The target was a bacterial DUF1653 domain-containing protein.

Target sequence: MQLGIYRHYKGREYLVIGIAKYEENLEDMVIYQALYDDYTLWARKREVFEEQVDIPEAGYSGPRFQFVRPFTPEDLVAHPQALWTAR

Starting minibinder sequence: MSREEREKLQDDLRNVMEAVQKALATKAKGKEVYKQGLKEVIAKVKVLLQDYSAALNKAEAENPHGVEAVVLRFVTNSIAPEVEWLEKKLAALN

Here is the predicted structure of the unmutated complex.
């Protein structure tokens, strides 16, 4: 799985930070962060994060999250809040 | 790590990156102001990298697959290229 900026099929962008293990069953959980509003940190099963979706009413068929680009030094300067939440 | 330690790391990241933003904005004010600003923030980013690297080492020793280690690893790996990126900008000002 490539780390960096992904776009959800509804158009919002997220930063994929890495993969953690769910303690109870050792399942891979994608750790990712919204790049909008409160910069909420999310976790989702890897298989669900990476799945293909078919949304006829939106005319979309493809990955739920599409890789856009890696996170860069310019991004860190522009979005320091992206990496300081989780209180 | 303790809540206090986490909050300090987060505050330091915010403060240092805000200082980087300000230094980059001085480019239009003249070469010598910009050079000095870059030197100052490079030093701050290096200190920040040291602090995050230490926190990461500790978190990896406790649980390398936990969310804390995952977040600290990403942040540390994001700060390290920042140093090189800023040093390239400084080197370009002969």
């Amino acid at each position: 799985m490539q780390l960096g900026i992904y776009r959800h099929y509804k158009g919002r962008e997220y930063l994929v930070i890495g993969i953690a293990k769910y303690e109870e069953n050792l399942e891979d959980m994608v750790i990712y962060q919204a790049l909008y509003d409160d910069y909420t940190l999310w976790a989702r099963k890897r298989e669900v994060f990476e799945e293909q979706v078919d949304i006829p009413e939106a005319g979309y068929s493809g990955p739920r999250f599409q890789f856009v680009r890696p996170f860069t030094p310019e991004d860190l300067v522009a979005h320091p809040q992206a990496l300081w939440t989780a209180r | 790590m303790s809540r206090e330690e986490r909050e300090k790391l987060q505050d330091d990241l915010r403060n240092v990156m805000e200082a980087v933003q300000k230094a980059l904005a001085t480019k239009a004010k003249g070469k010598e102001v910009y050079k000095q600003g870059l030197k100052e923030v490079i030093a701050k980013v290096k200190v920040l990298l040291q602090d995050y690297s230490a926190a990461l080492n500790k978190a990896e020793a406790e649980n390398p697959h936990g969310v804390e280690a995952v977040v600290l690893r990403f942040v540390t790996n994001s700060i390290a290229p920042e140093v090189e990126w800023l040093e390239k900008k400084l080197a370009a000002l002969n």

Binding was never measured, and every structure and outcome described here is a computational prediction.

## Step 1: L13->I

The edit L13->I weakened the modelled interaction. In the binder's helix 1, L13 had only grazed target L76, P80 and L83. Isoleucine settled against L83, but the binder shifted, and its F74 and S78 lost contact with target F71. A side chain branched close to the backbone may have fitted this helical site poorly. The starting sequence remained the working design.

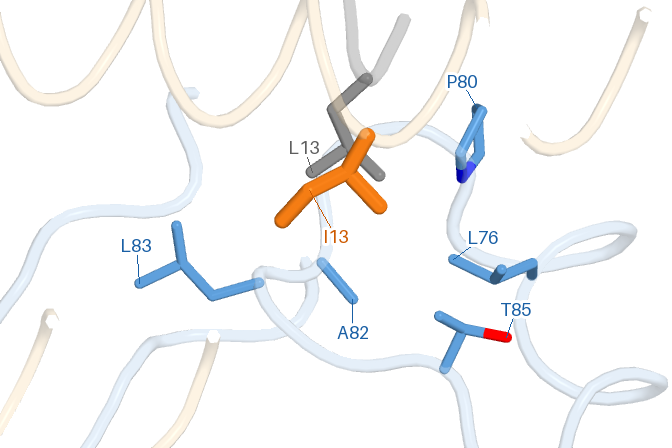
L13->I near target L76, P80 and L83, with the old side chain in gray, the new one in orange and target residues in blue. The close-ups each come from a single predicted structure, whose polar contacts are dashed; only those that persist from model to model count as bonds in the text.

## Step 2: E82->D

With E82->D, the binder scored about level with the working design. The shorter acid in helix 3 still lay against target P73. Elsewhere, binder R14 gained target P80 while binder W85 lost target V77. The length of the acidic side chain seemed to matter little, and the edit was not kept.

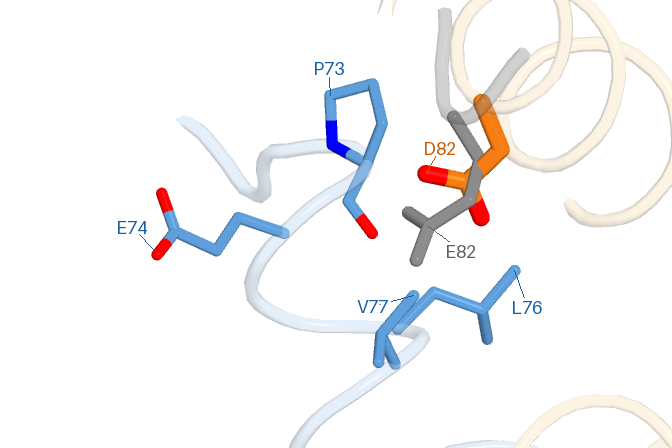
E82->D beside target P73, E74, L76 and V77.

## Step 3: Q21->I/V70->M

The pair Q21->I/V70->M scored below the working design. Isoleucine touched target E74 and V77, but its side chain could not replace glutamine's hydrogen bond to the V77 backbone. Methionine covered the same target residues as valine: I17, G18, A20 and I31. The binder moved, and its loop residue H65 lost a backbone hydrogen bond with target K21. Either edit could have been responsible, and both were dropped.

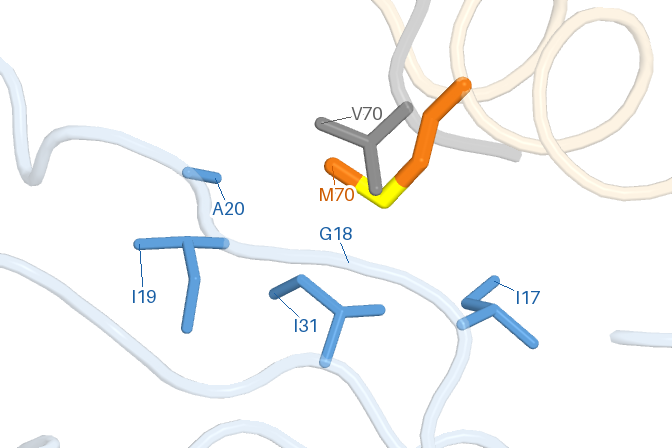
V70->M against target I17, G18, I19, A20 and I31.

## Step 4: V70->A/F74->L

After V70->A/F74->L, the modelled interaction was far weaker. Alanine gave up valine's patch on the target's strands and merely brushed I17. Leucine kept most of phenylalanine's partners but did not reach target L83. The binder again shifted and lost its hold on target K21. Shrinking both side chains probably left a hydrophobic surface underfilled, although their effects could not be separated. Neither was retained.

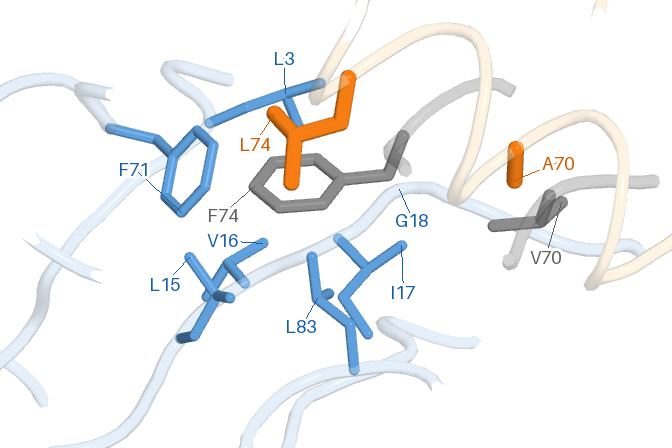
V70->A/F74->L with target L3, L15, I17, F71 and L83.

## Step 5: V75->F/E82->L

The edits V75->F/E82->L strengthened the modelled interaction. Valine had touched only target L83, whereas the phenyl ring also reached L76 and A82. Leucine kept the contact with target P73 and added V77, replacing a charge beside nonpolar residues. Fuller hydrophobic coverage was a plausible explanation, but the credit belonged to the pair. Both entered the working design.

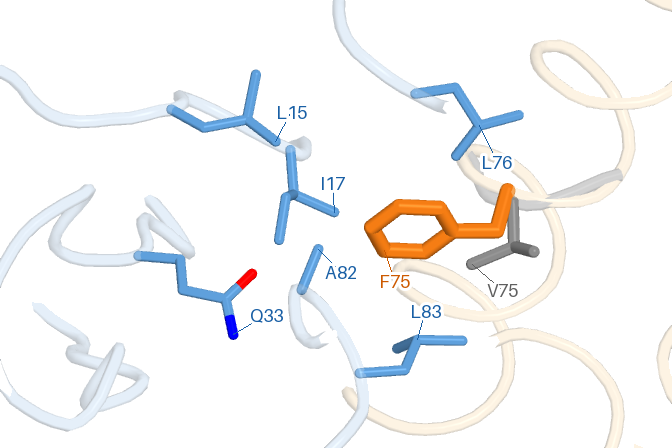
V75->F among target L76, A82 and L83.

## Step 6: L13->M

L13->M made no appreciable difference to the modelled interaction. Leucine now rested on target L83, and the flexible methionine rested on target L76 instead. One hydrophobic contact had apparently been traded for another of similar value, so L13 stayed.

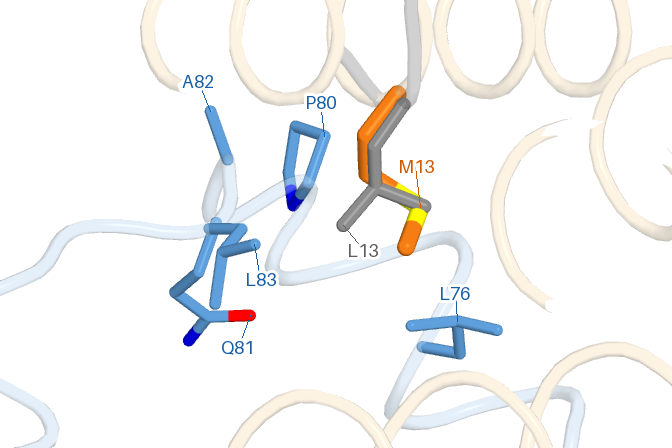
L13->M near target L76, P80 and L83.

## Step 7: H65->Q/L82->F

The binder carrying H65->Q/L82->F scored far below the working design. Glutamine preserved the backbone hydrogen bond with target K21, a bond that requires no particular side chain. Phenylalanine added target L76 to P73 and V77, but binder M17 and V20 both lost V77. The larger ring may have crowded them, though a cost from the loop edit could not be excluded. Both edits were discarded.

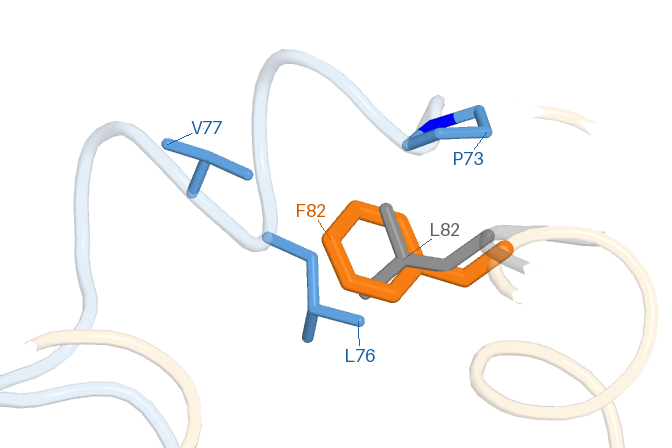
L82->F against target P73, L76 and V77.

## Step 8: Q10->G/F75->Y

With Q10->G/F75->Y, the modelled interaction grew stronger. Glycine surrendered glutamine's contacts with target L83 and W84. Tyrosine left phenylalanine's partners to lie against target W84 and hydrogen-bond to its backbone. Binder R14 and Q21 also gained hydrogen bonds to the target backbone, at L83 and A78 respectively. These polar contacts may have outweighed the lost packing, and both edits were carried forward.

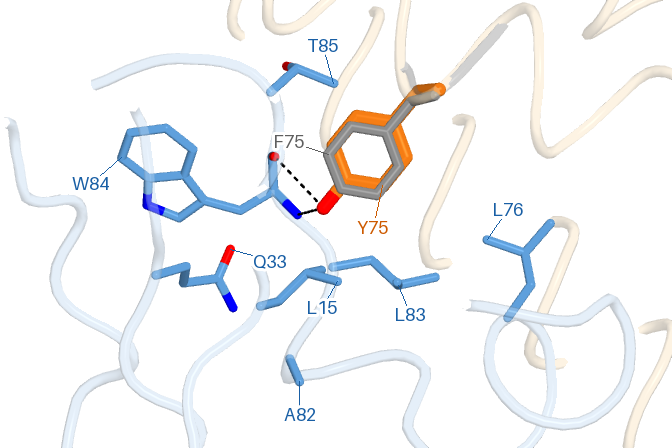
F75->Y with target Q33, L76, L83 and W84.

## Step 9: Q36->E

Q36->E left the modelled interaction essentially unchanged. Neither glutamine nor glutamate at this site in the binder's helix 2 made a lasting contact with the target, which probably explained why the added charge mattered so little. The edit was not adopted.

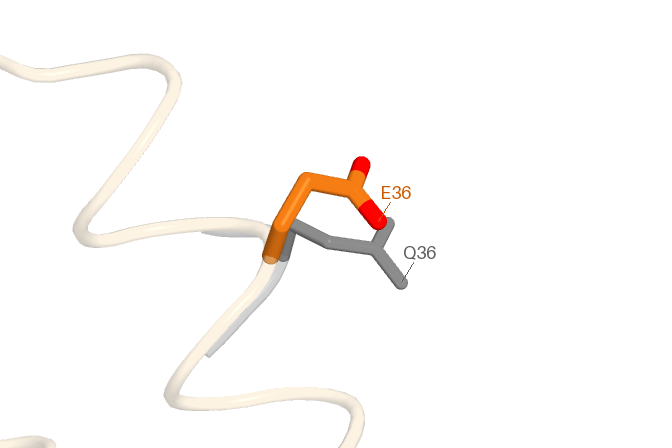
Q36->E, with no target residue near enough to be drawn.

## Step 10: E18->K/H65->D

The combination E18->K/H65->D scored on a par with the working design. Binder position 18 touched target P80 with either charge, and aspartate maintained the loop's backbone hydrogen bond with target K21. Placing an acid beside that lysine brought no evident gain, consistent with a contact made mainly through the backbone. Neither edit was kept.

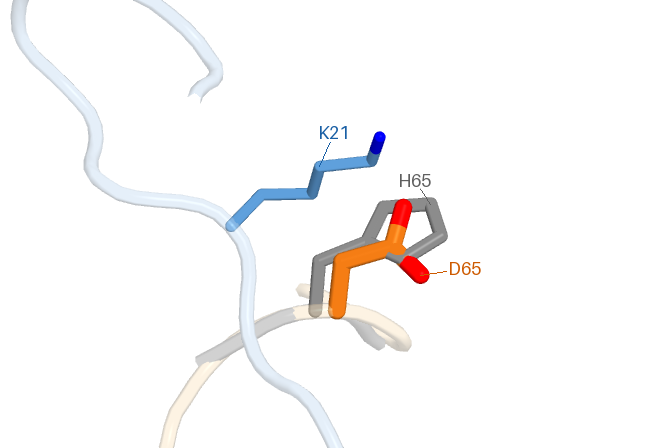
H65->D beside target K21.

## Step 11: R6->Q/F74->D

R6->Q/F74->D made the modelled interaction much weaker. Arginine had only skimmed target R87, and glutamine found no steady partner. Phenylalanine had covered target L15, I17 and F71, of which aspartate retained only I17. Binder R14 and M17 also lost their links to target L83. A short, charged side chain on a hydrophobic patch was the likelier cause, although it was not tested alone. The pair was rejected.

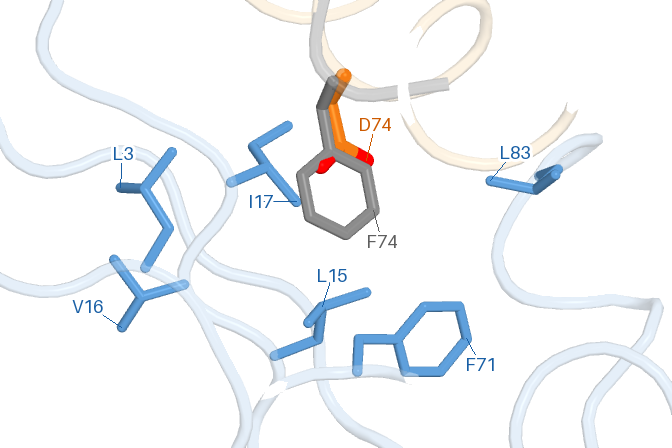
F74->D facing target L3, L15, I17 and F71.

## Step 12: M17->F/Y52->F

The edits M17->F/Y52->F put the binder far below the working design. Methionine had fitted among target L76, V77, P80 and L83, while the rigid ring met only L76 and P80. Binder L82 also lost target V77. Position 52 had no steady target contact before or after, which pointed toward a poor fit at position 17, though removing the hydroxyl might have disturbed the binder itself. Both edits were set aside.

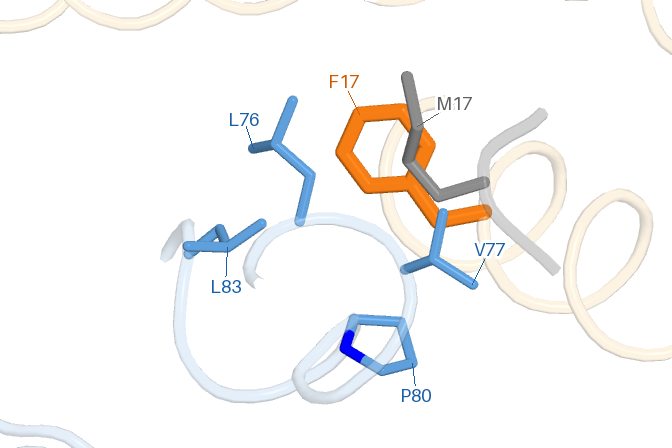
M17->F among target L76, V77, P80 and L83.

## Step 13: G10->Q

The reversion G10->Q scored about the same as the working design. Glutamine lay against target W84 and hydrogen-bonded to its backbone, while binder R14 lost its bond to the backbone of target L83. Because glycine could be replaced at no clear cost, the gain in step 8 probably came from F75->Y. G10 remained in place.

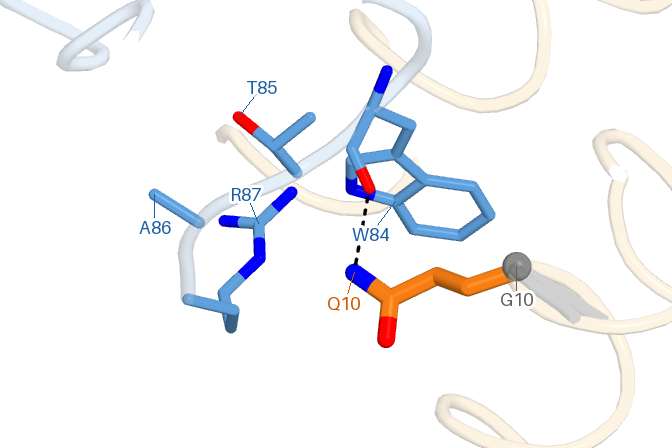
G10->Q near target W84, T85, A86 and R87.

## Step 14: G10->Y/L82->F

The modelled interaction weakened with G10->Y/L82->F. Tyrosine reached target W84 and A86, and phenylalanine added target P73 to leucine's L76 and V77. Binder R14 lost its hydrogen bond to target L83, but that loss had been tolerated in step 13, so the contacts did not explain the result. As in step 7, a pair containing F82 was discarded.

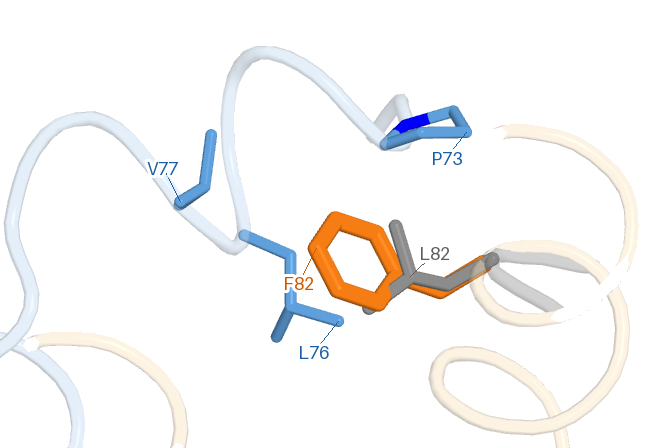
L82->F beside target P73, L76 and V77.

## Step 15: L13->G

L13->G scored above the working design. Leucine had pressed on target L83, which glycine scarcely reached. Around it, binder D11 gained a hydrogen bond to target W84, binder R14 settled against the same residue, and binder Q21 packed against target V77. The hydrogen bonds to the target backbone gained in step 8 disappeared. Removing the side chain may have let helix 1 seat more favorably, although the mixed contact changes did not establish this. The edit joined the working design.

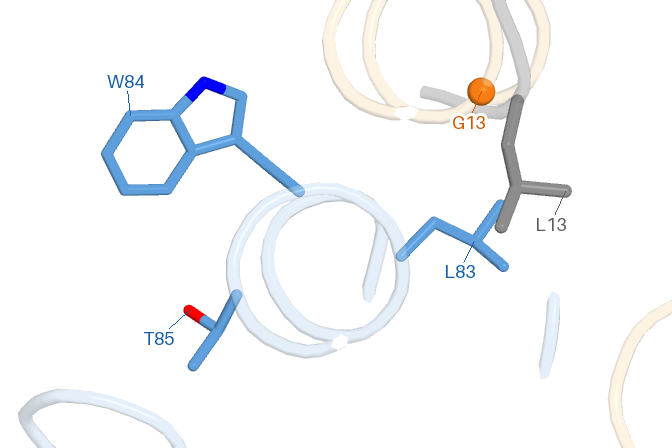
L13->G near target L83, W84 and T85.

## Step 16: V71->L/P81->Y

After V71->L/P81->Y, the modelled interaction was much as before. In helix 3, leucine added target I17 and L41 to valine's contact with A86, and tyrosine lay against target P73, which proline had only grazed. Binder Q21 lost target P80. The wider contact brought no predicted advantage, and neither edit was retained.

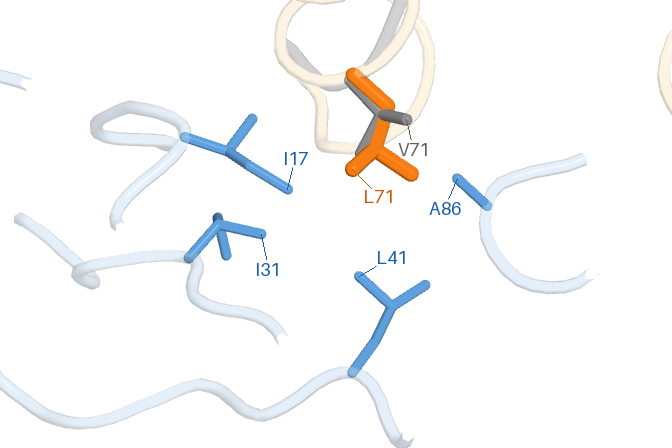
V71->L with target I17, I31, L41 and A86.

## What the predictions favored

The best design came from step 15. It carried Q10->G/L13->G/V75->Y/E82->L, scored far above the starting binder and had a confidently predicted interface.

Final sequence: MSREEREKLGDDGRNVMEAVQKALATKAKGKEVYKQGLKEVIAKVKVLLQDYSAALNKAEAENPHGVEAVVLRFYTNSIAPLVEWLEKKLAALN

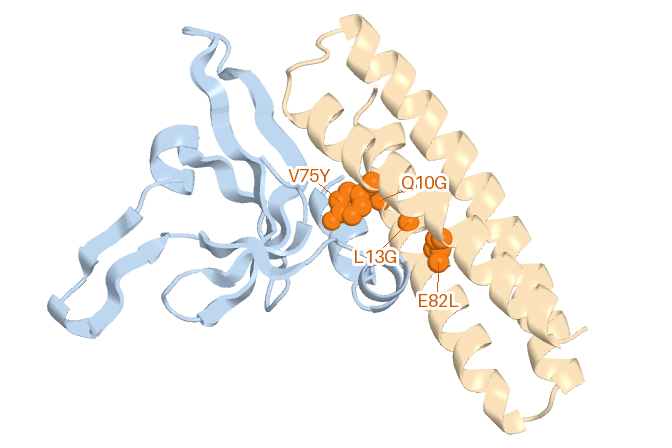
The final complex, with the target in pale blue, the binder in pale orange and side chains that differ from the start as orange spheres.

The predictions favored a hydrophobic face on the binder's helix 3. Valine at position 70 covered target I17 through A20 and I31, and phenylalanine at 74 covered target L3, L15, I17 and F71. Position 75 suited an aromatic ring able to hydrogen-bond: the final tyrosine bonded to target Q33 and lay against L76, L83 and A86. At 82, the medium-sized leucine, introduced in a pair, met target P73, L76 and V77. Binder S78 and W85 extended this face over target F71, P73 and E74.

On helix 1, the favored arrangement was a flexible methionine at 17, a glutamine at 21 bonding to the backbone of target V77, and glycine at 13, with binder D11 and R14 engaging target W84. The loop held target K21 through its backbone whether position 65 was histidine, glutamine or aspartate.

The predictions argued against isoleucine at binder position 13. On the less certain evidence of paired edits, they also argued against resizing V70, making F74 smaller or charged, placing phenylalanine at 17 or 82, and removing the hydrogen-bonding side chain at 21.